# Shaping a Minibinder for a Pseudomonas putida AraC/XylS-Type Protein

Target sequence: MSLSLQGRLSRSRERLVKRLILDRLASGIEVQALADACYLSRSHFSRAFKRSTGVAPQLWIQQQRIVRARKLLRGSDLSLSQIALECGFCDQAHFCRSFARAVGDTPLGWRAGS

Starting binder sequence: SEFAALKEEPTATFRRNIAHFKELMEQRKAAGMDPAEADRRFEEFQQEVFEVFKEQQQENAAALGEEEDDEEDELLFAQIKAENQ

Here is the predicted structure of the unmutated complex.
């Protein structure tokens, strides 16, 4: 009998890898390291993660960087360069381009619209 | 036994994950994180890693027709926590 949930990460594995991603968002974490923490091959991990969350690990990481940036833009007085570093973007220009692409507004526009 | 040998890789991975996160929390304390918050997050992380370790050991035991010993796992966890205090 085949179930639609077959091939997902276990609840405990999903919780652990999400914590690893969020705790290392600024410094970065490799997908291989996430797979290793779950005792899975990289390919198995990537498929299971996508089934569990709806997206591949790299895209999920990118989405979390934008989520954190939106919170910092409205919840702090940090400069754009400080936010870029806190979220794991390589520099302010990369942050601004990625943010605009993901959100549809510039970081300063987003902050002002709070 | 074969089960004992199969347990070595997950145990080594378990130790490595905890040691690495301990190092991360020490780096954050040095960068200004509240030490009590860092310790709380490390404790939570240790528990989460232990849960995944137990799942893997249960899968390994099942593969060999054996049963995982929960008390042995808890003793290992206590030892690893002491190693990282």
């Amino acid at each position: 009998m085949s179930l639609s949930l077959q091939g997902r990460l276990s609840r405990s594995r999903e919780r652990l890898v999400k914590r690893l991603i969020l705790d290392r968002l600024a410094s970065g974490i490799e997908v291989q390291a996430l797979a290793d923490a779950c005792y899975l091959s990289r390919s198995h991990f990537s498929r299971a993660f996508k089934r569990s969350t709806g997206v591949a690990p790299q895209l999920w990481i990118q989405q979390q960087r934008i989520v954190r940036a939106r919170k910092l833009l409205r919840g702090s007085d940090l400069s754009l360069s400080q936010i870029a570093l806190e979220c794991g973007f390589c520099d302010q220009a990369h942050f601004c381009r990625s943010f605009a692409r993901a959100v549809g507004d510039t970081p300063l526009g987003w902050r002002a619209g709070s | 036994s074969e089960f004992a040998a199969l347990k070595e890789e997950p145990t080594a991975t378990f130790r490595r994950n905890i040691a690495h996160f301990k190092e991360l929390m020490e780096q954050r304390k040095a960068a200004g994180m509240d030490p009590a918050e860092a310790d709380r997050r490390f404790e939570e992380f240790q528990q989460e890693v232990f849960e995944v370790f137990k799942e893997q050991q249960q899968e390994n035991a099942a593969a060999l027709g054996e049963e995982e010993d929960d008390e042995e796992d808890e003793l290992l966890f206590a030892q690893i926590k002491a190693e990282n205090q």

The target is an HTH araC/xylS-type domain-containing protein from Pseudomonas putida. Its mostly helical site offers a hydrophobic patch of Leu16, Leu20, Ala37 and the loop residue Tyr39, bordered by Arg13, Arg15, Arg19, Arg24, Asp23 and Asp36. The 85-residue binder meets it with two helices.

Structures and outcomes here are computed rather than measured, so every shift in binding is a model's judgement of the interface. Each round starts from the running best, initially the starting binder.

## Round 1: E48W+E51Y

Problem: On binder helix 2, Glu48 rests against target Arg15 and forms a salt bridge with Arg19, while Glu51 grazes target Ser12. What does E48W+E51Y do to the strength of the complex?

Solution: It is predicted to weaken it greatly, and no reliable bound structure emerges. Two bulky rings may crowd this edge, though neither can be blamed alone.

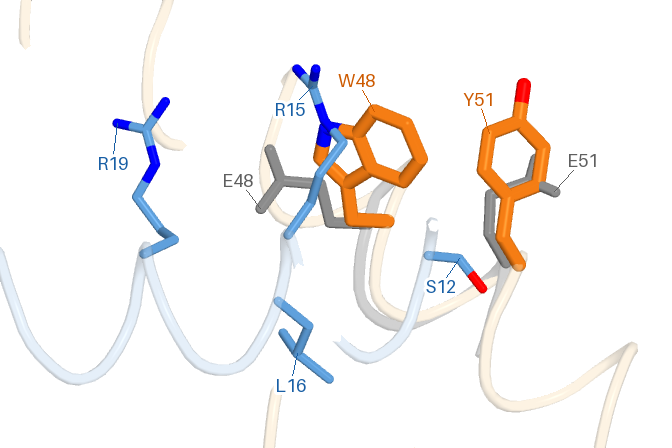
E48W+E51Y beside target Ser12, Arg15 and Arg19, with old side chains gray, new ones orange and target residues blue. Throughout, dashed lines are the polar contacts of just the one model drawn; the text goes by what most predictions agree on, which may be fewer bonds.

## Round 2: F14N+E55A

Problem: Binder Phe14, on helix 1, brushes target Tyr39. Glu55, on helix 2, hydrogen-bonds to target Ser10 and Ser12 and pairs with Arg13. Is F14N+E55A expected to enhance or reduce affinity?

Solution: It is expected to do neither. Ala55 gives up those bonds, but Asn14 hydrogen-bonds to the backbone of target Ala37, and other helix 1 contacts shift. Gains may offset losses.

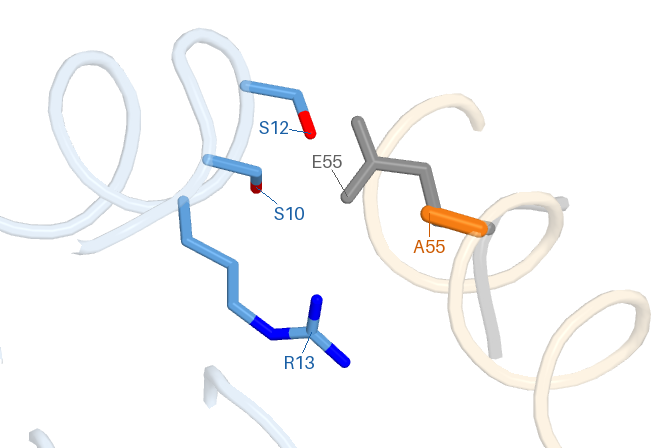
E55A beside target Ser10, Ser12 and Arg13.

## Round 3: V52A+E55K

Problem: Val52, on binder helix 2, nestles among target Ser12, Arg13, Leu16 and Tyr39, while binder Glu55 pairs with that same arginine. What's the verdict on V52A+E55K?

Solution: Unfavourable, with far weaker predicted binding and no dependable placement. Alanine probably underfills the hollow, and lysine may repel target Arg13.

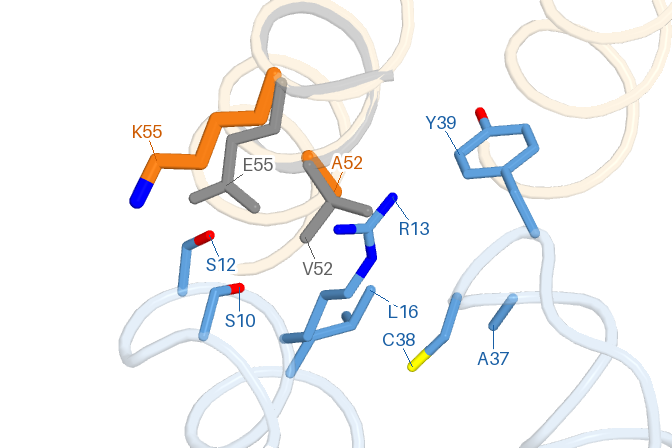
V52A+E55K laid onto the earlier design's pose, near target Ser12, Arg13, Leu16 and Tyr39.

## Round 4: N17F+Q56K

Problem: Asn17, on binder helix 1, scarcely reaches target Ala37. Gln56, on helix 2, hydrogen-bonds to target Arg13 and leans on Tyr39. Is binding with N17F+Q56K increased, decreased or unchanged?

Solution: Increased, in the prediction, and this becomes the running best. Phe17 lies against target Asp36 and Ala37, while Lys56 keeps target Tyr39 but loses the hydrogen bond. Binder Val52 also reaches target Cys38. The added packing plausibly explains the pair's gain.

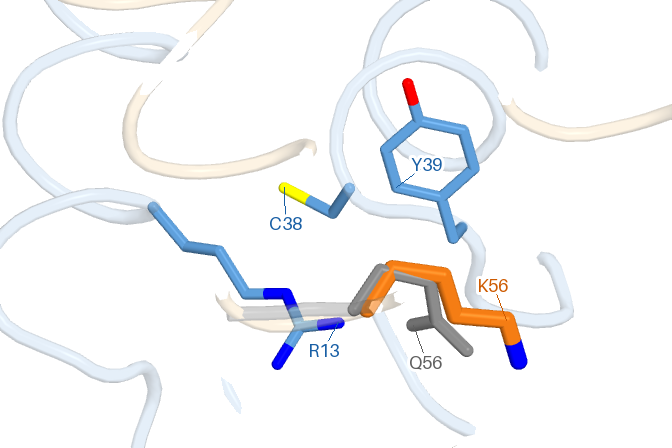
Q56K beside target Arg13, Cys38 and Tyr39.

## Round 5: E48A+E59P

Problem: Along binder helix 2, Glu48 and Glu59 form salt bridges with target Arg19 and Arg13, respectively. Suppose we swap in E48A+E59P. Is that an upgrade for binding?

Solution: No, a large predicted downgrade, leaving the binder's position uncertain. Neither new residue can form a salt bridge, alanine offers little packing, and proline may disrupt the helix.

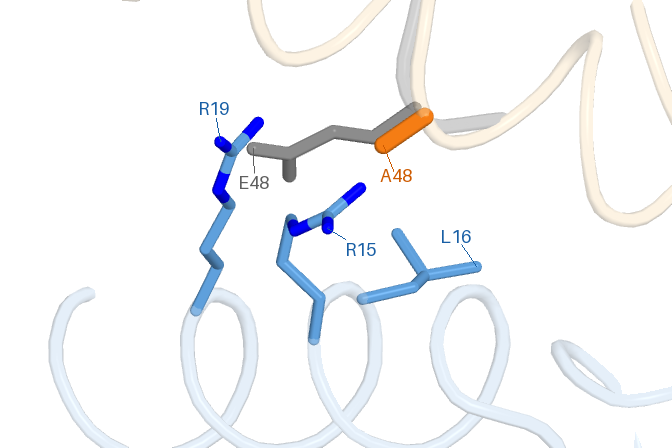
E48A beside target Arg15, Leu16 and Arg19.

## Round 6: P10A+H20D

Problem: On binder helix 1, Pro10 holds target Tyr39 through packing and a backbone hydrogen bond, and His20 hydrogen-bonds to target Arg24. How would P10A+H20D change the interaction?

Solution: It is predicted to strengthen it, and both changes carry forward. Ala10 keeps both contacts, while Asp20 only skims target Arg24. The benefit may be indirect: binder Phe17 now reaches target Leu20, and binder Arg41 pairs with target Asp23, despite nearing the positive Arg19.

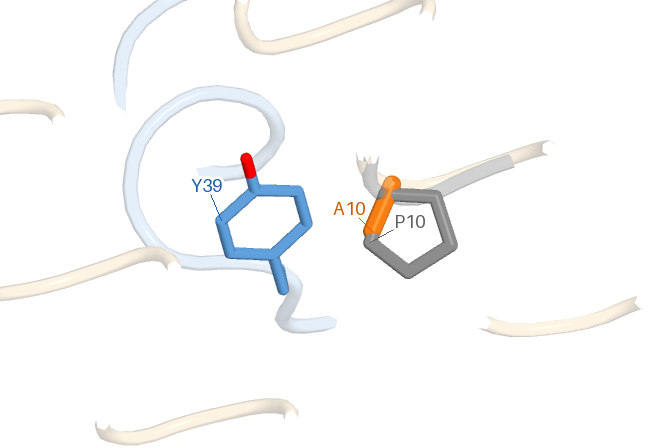
P10A beside target Tyr39.

## Round 7: R16Q+K56H

Problem: Arg16, on binder helix 1, forms a salt bridge with target Asp36, and binder Lys56 rests on target Tyr39. What does R16Q+K56H do to the strength of the complex?

Solution: Nothing notable is predicted. His56 keeps the tyrosine contact and Gln16 loses hold of the target, suggesting that this salt bridge contributes little.

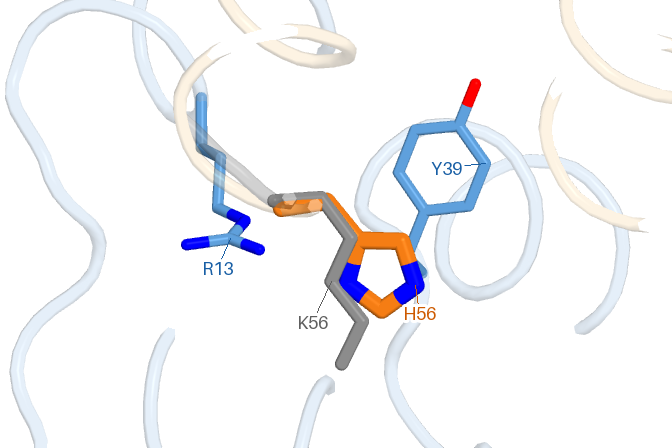
K56H beside target Arg13 and Tyr39.

## Round 8: L24Q+E55D

Problem: Leu24, on binder helix 1, lightly touches target Asp23 and Arg24. Binder Glu55 bonds to target Ser10, Ser12 and Arg13. Is L24Q+E55D expected to enhance or reduce affinity?

Solution: It is expected to reduce it. Gln24 stays marginal, and the shorter Asp55 keeps the serines but loses the salt bridge. Binder Phe17 and Phe45 also lose contact with target Leu20 and Arg19, respectively. Since round 2 tolerates losing that bridge, the looser packing may matter more.

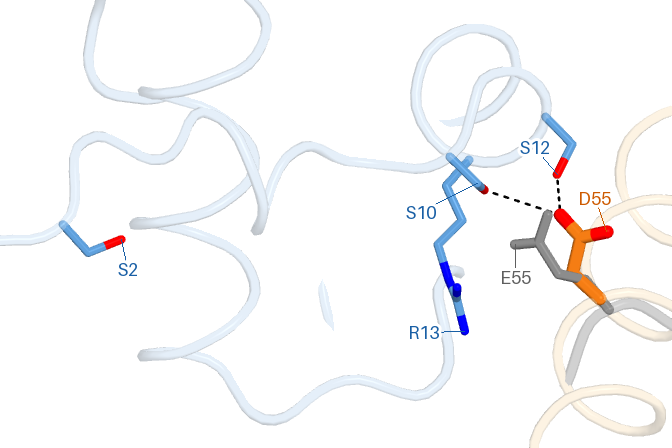
E55D beside target Ser10, Ser12 and Arg13.

## Round 9: R16S+E51Q

Problem: In the running best, binder Arg16 and Glu51 form salt bridges with target Asp36 and Arg15, respectively. What's the verdict on R16S+E51Q?

Solution: Neutral, with predicted binding about the same. Ser16 makes no lasting contact, Gln51 settles against target Ser12, and binder Glu55 loses its bridge to target Arg13. These charge pairs seem dispensable, perhaps because water competes for them.

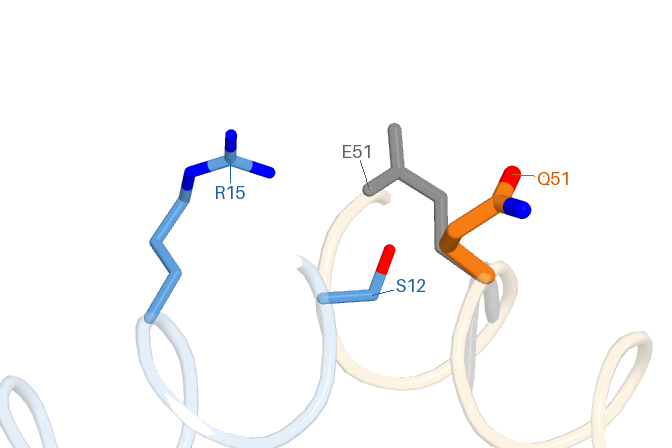
E51Q beside target Ser12 and Arg15.

## Round 10: E44Q+V52Y

Problem: On binder helix 2, Glu44 pairs with target Arg19, and Val52 sits among target Ser12, Arg13, Leu16, Cys38 and Tyr39. Is binding with E44Q+V52Y increased, decreased or unchanged?

Solution: Sharply decreased, as modelled, with no trustworthy arrangement of the complex. Tyrosine is probably too large for valine's niche, though losing the charge of Glu44 may contribute.

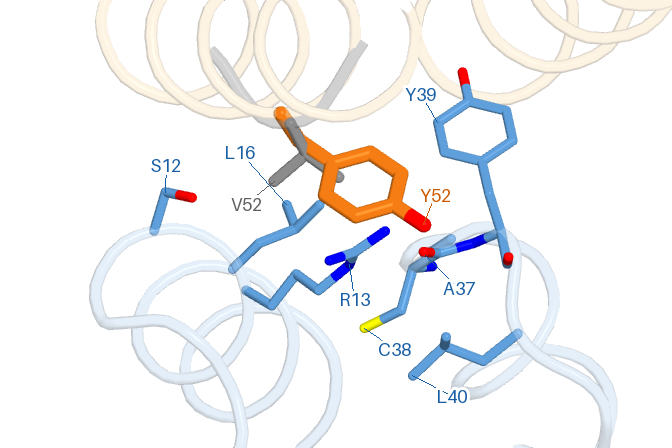
V52Y laid onto the earlier design's pose, near target Arg13, Leu16, Cys38 and Tyr39.

## Round 11: F21A+E48L

Problem: Phe21, on binder helix 1, lies against target Asp23. Binder Glu48 touches target Arg15 and pairs with Arg19. Suppose we swap in F21A+E48L. Is that an upgrade for binding?

Solution: Yes, a predicted upgrade, and the new running best. Leu48 gives up the salt bridge but touches both arginines and adds target Leu16. Ala21 only grazes target Arg24, while binder Arg28 and Arg41 gain contacts with target Asp23 and Arg19, respectively. Leucine likely extends the hydrophobic core, and removing the ring may let its neighbours settle.

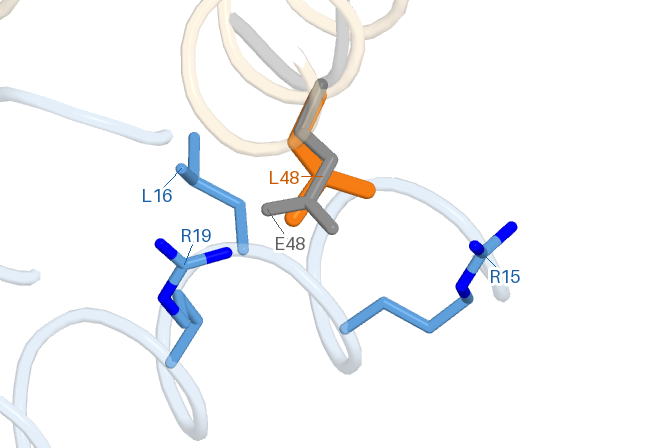
E48L beside target Arg15, Leu16 and Arg19.

## Round 12: F17I+A21D

Problem: Binder Phe17 covers target Leu20, Asp36 and Ala37, while binder Ala21 hardly meets target Arg24. How would F17I+A21D change the interaction?

Solution: It likely wouldn't, by the prediction. Ile17 keeps only target Ala37. Asp21 pairs with target Arg19 and Arg24 but lies near the negative Asp23, so repulsion and lost packing may cancel the new bridges.

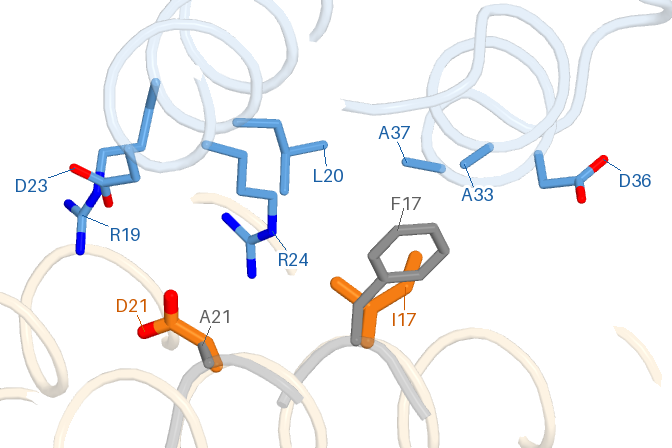
F17I+A21D beside target Arg19, Leu20, Asp23, Arg24 and Ala37.

## Round 13: F17L+L48F

Problem: Binder Phe17 spans target Leu20, Asp36 and Ala37, and binder Leu48 spans target Arg15, Leu16 and Arg19. What does F17L+L48F do to the strength of the complex?

Solution: Nothing notable, as computed. Leu17 retains only target Ala37, while Phe48 keeps all three partners. Position 48 apparently has room for a phenyl ring.

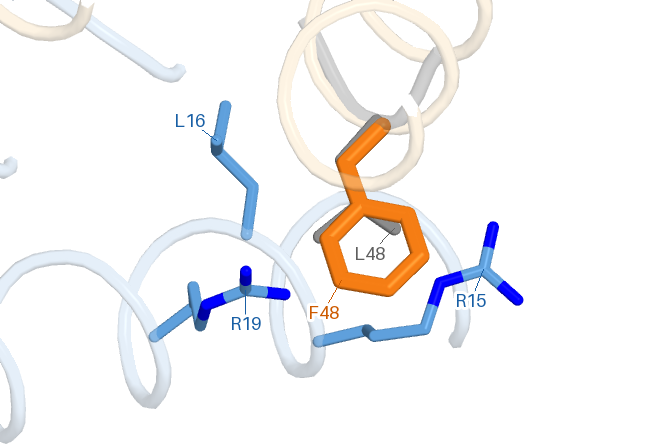
L48F beside target Arg15, Leu16 and Arg19.

## Round 14: L24Y+R41D

Problem: Binder Leu24 now rests on target Asp23 and Arg24. Arg41, on binder helix 2, pairs with target Asp23 and shares a backbone hydrogen bond with the like-charged Arg19. Is L24Y+R41D expected to enhance or reduce affinity?

Solution: Neither is expected. Tyr24 hydrogen-bonds to the backbone of target Asp23, which binder Arg28 releases. Asp41 keeps only the backbone bond. The new hydrogen bond and reduced repulsion may balance the lost salt bridges.

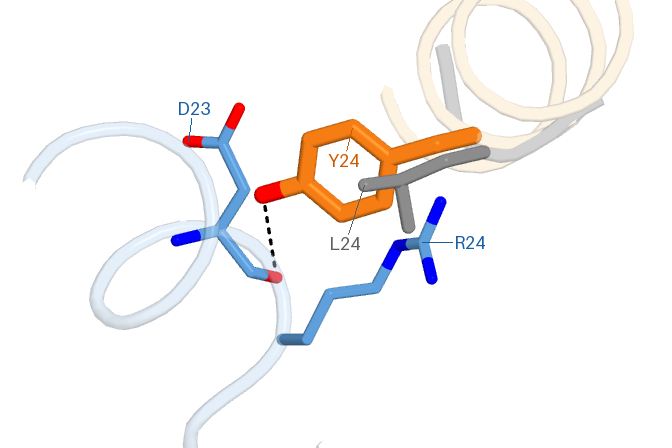
L24Y beside target Asp23 and Arg24.

## Round 15: V49N+F53L

Problem: On binder helix 2, Val49 just brushes target Leu16, as Phe53 does target Tyr39. What's the verdict on V49N+F53L?

Solution: Neutral, with modelled binding essentially unchanged. Asn49 comes up against target Leu16 and Leu53 remains at the margin, so both positions probably bear little load.

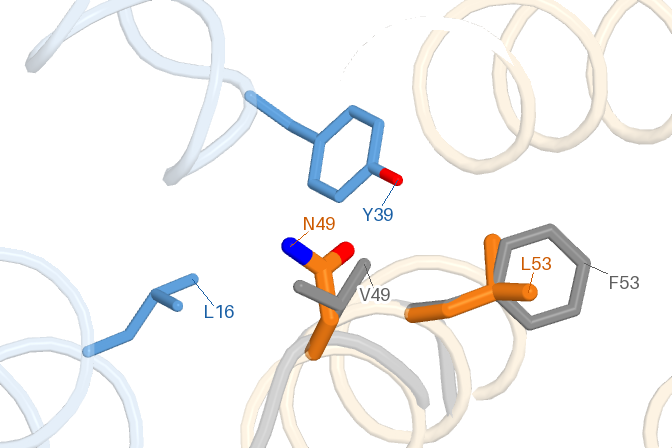
V49N+F53L beside target Leu16 and Tyr39.

## Round 16: E44M+F53V

Problem: Binder Glu44 now only skims target Arg19, and binder Phe53 grazes target Tyr39. Is binding with E44M+F53V increased, decreased or unchanged?

Solution: Decreased, in the prediction. Val53 meets the tyrosine, but Met44 finds no stable partner. Binder Arg41 and Val52 lose target Asp23 and Cys38, respectively. The helix may sit less well, though the contacts give no clear cause.

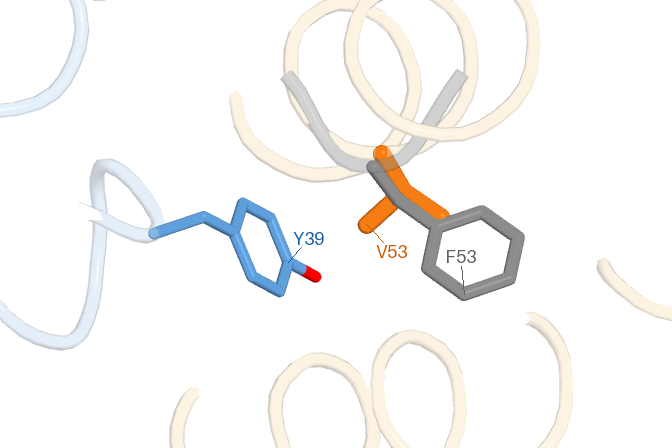
F53V beside target Tyr39.

## Round 17: F17W+V52F

Problem: Binder Phe17 covers target Leu20, Asp36 and Ala37, and binder Val52 fills the niche around target Ser12, Leu16 and Tyr39. Suppose we swap in F17W+V52F. Is that an upgrade for binding?

Solution: No, a large predicted downgrade. Both rings keep most of the old contacts, but binder Ala10 and Thr13 lose target Tyr39, and binder Lys56 approaches the target's positive Arg13. The extra bulk probably pries the start of helix 1 away.

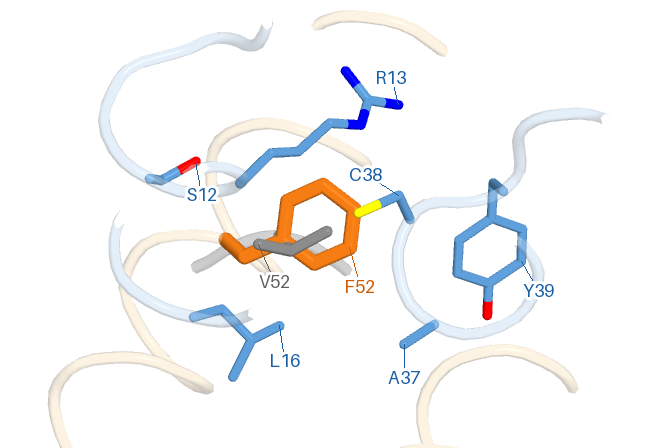
V52F beside target Ser12, Arg13, Leu16 and Tyr39.

## What this target wants from a binder

The best design comes from round 11 and carries P10A+N17F+H20D+F21A+E48L+Q56K. Its interface is confidently modelled, and it is predicted to bind far better than the start.

Final sequence: SEFAALKEEATATFRRFIADAKELMEQRKAAGMDPAEADRRFEEFQQLVFEVFKEKQQENAAALGEEEDDEEDELLFAQIKAENQ

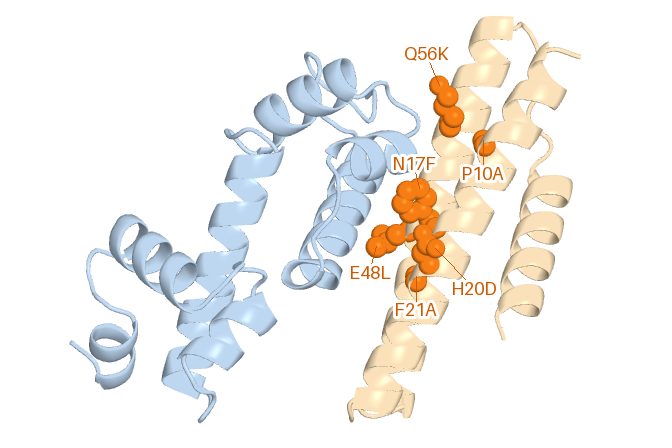
The whole final complex, with the target pale blue, the binder pale orange and side chains that differ from the start as orange spheres.

Because the changes come in pairs, each position's preference is an inference. The predictions favour a hydrophobic stripe on binder helix 2, with Phe45, Leu48 and Val52 around target Leu16. Position 48 also accepts phenylalanine, whereas every variant replacing Val52 fares far worse.

On binder helix 1, they favour Phe17 over target Leu20 and Ala37, with leucine or isoleucine tolerated, and Ala10 and Thr13 seated against target Tyr39. At the polar rim, the best design keeps binder Glu55 and Glu59 facing target Arg13, and binder Arg28 and Arg41 facing target Asp23, although several salt bridges appear expendable.

The predictions advise against alanine or an aromatic ring at binder position 52, and suggest caution with alanine or tryptophan at 48, lysine or aspartate at 55, proline at 59 and removing the charge at 44. Overall, they favour snug hydrophobic packing over additional charge pairs.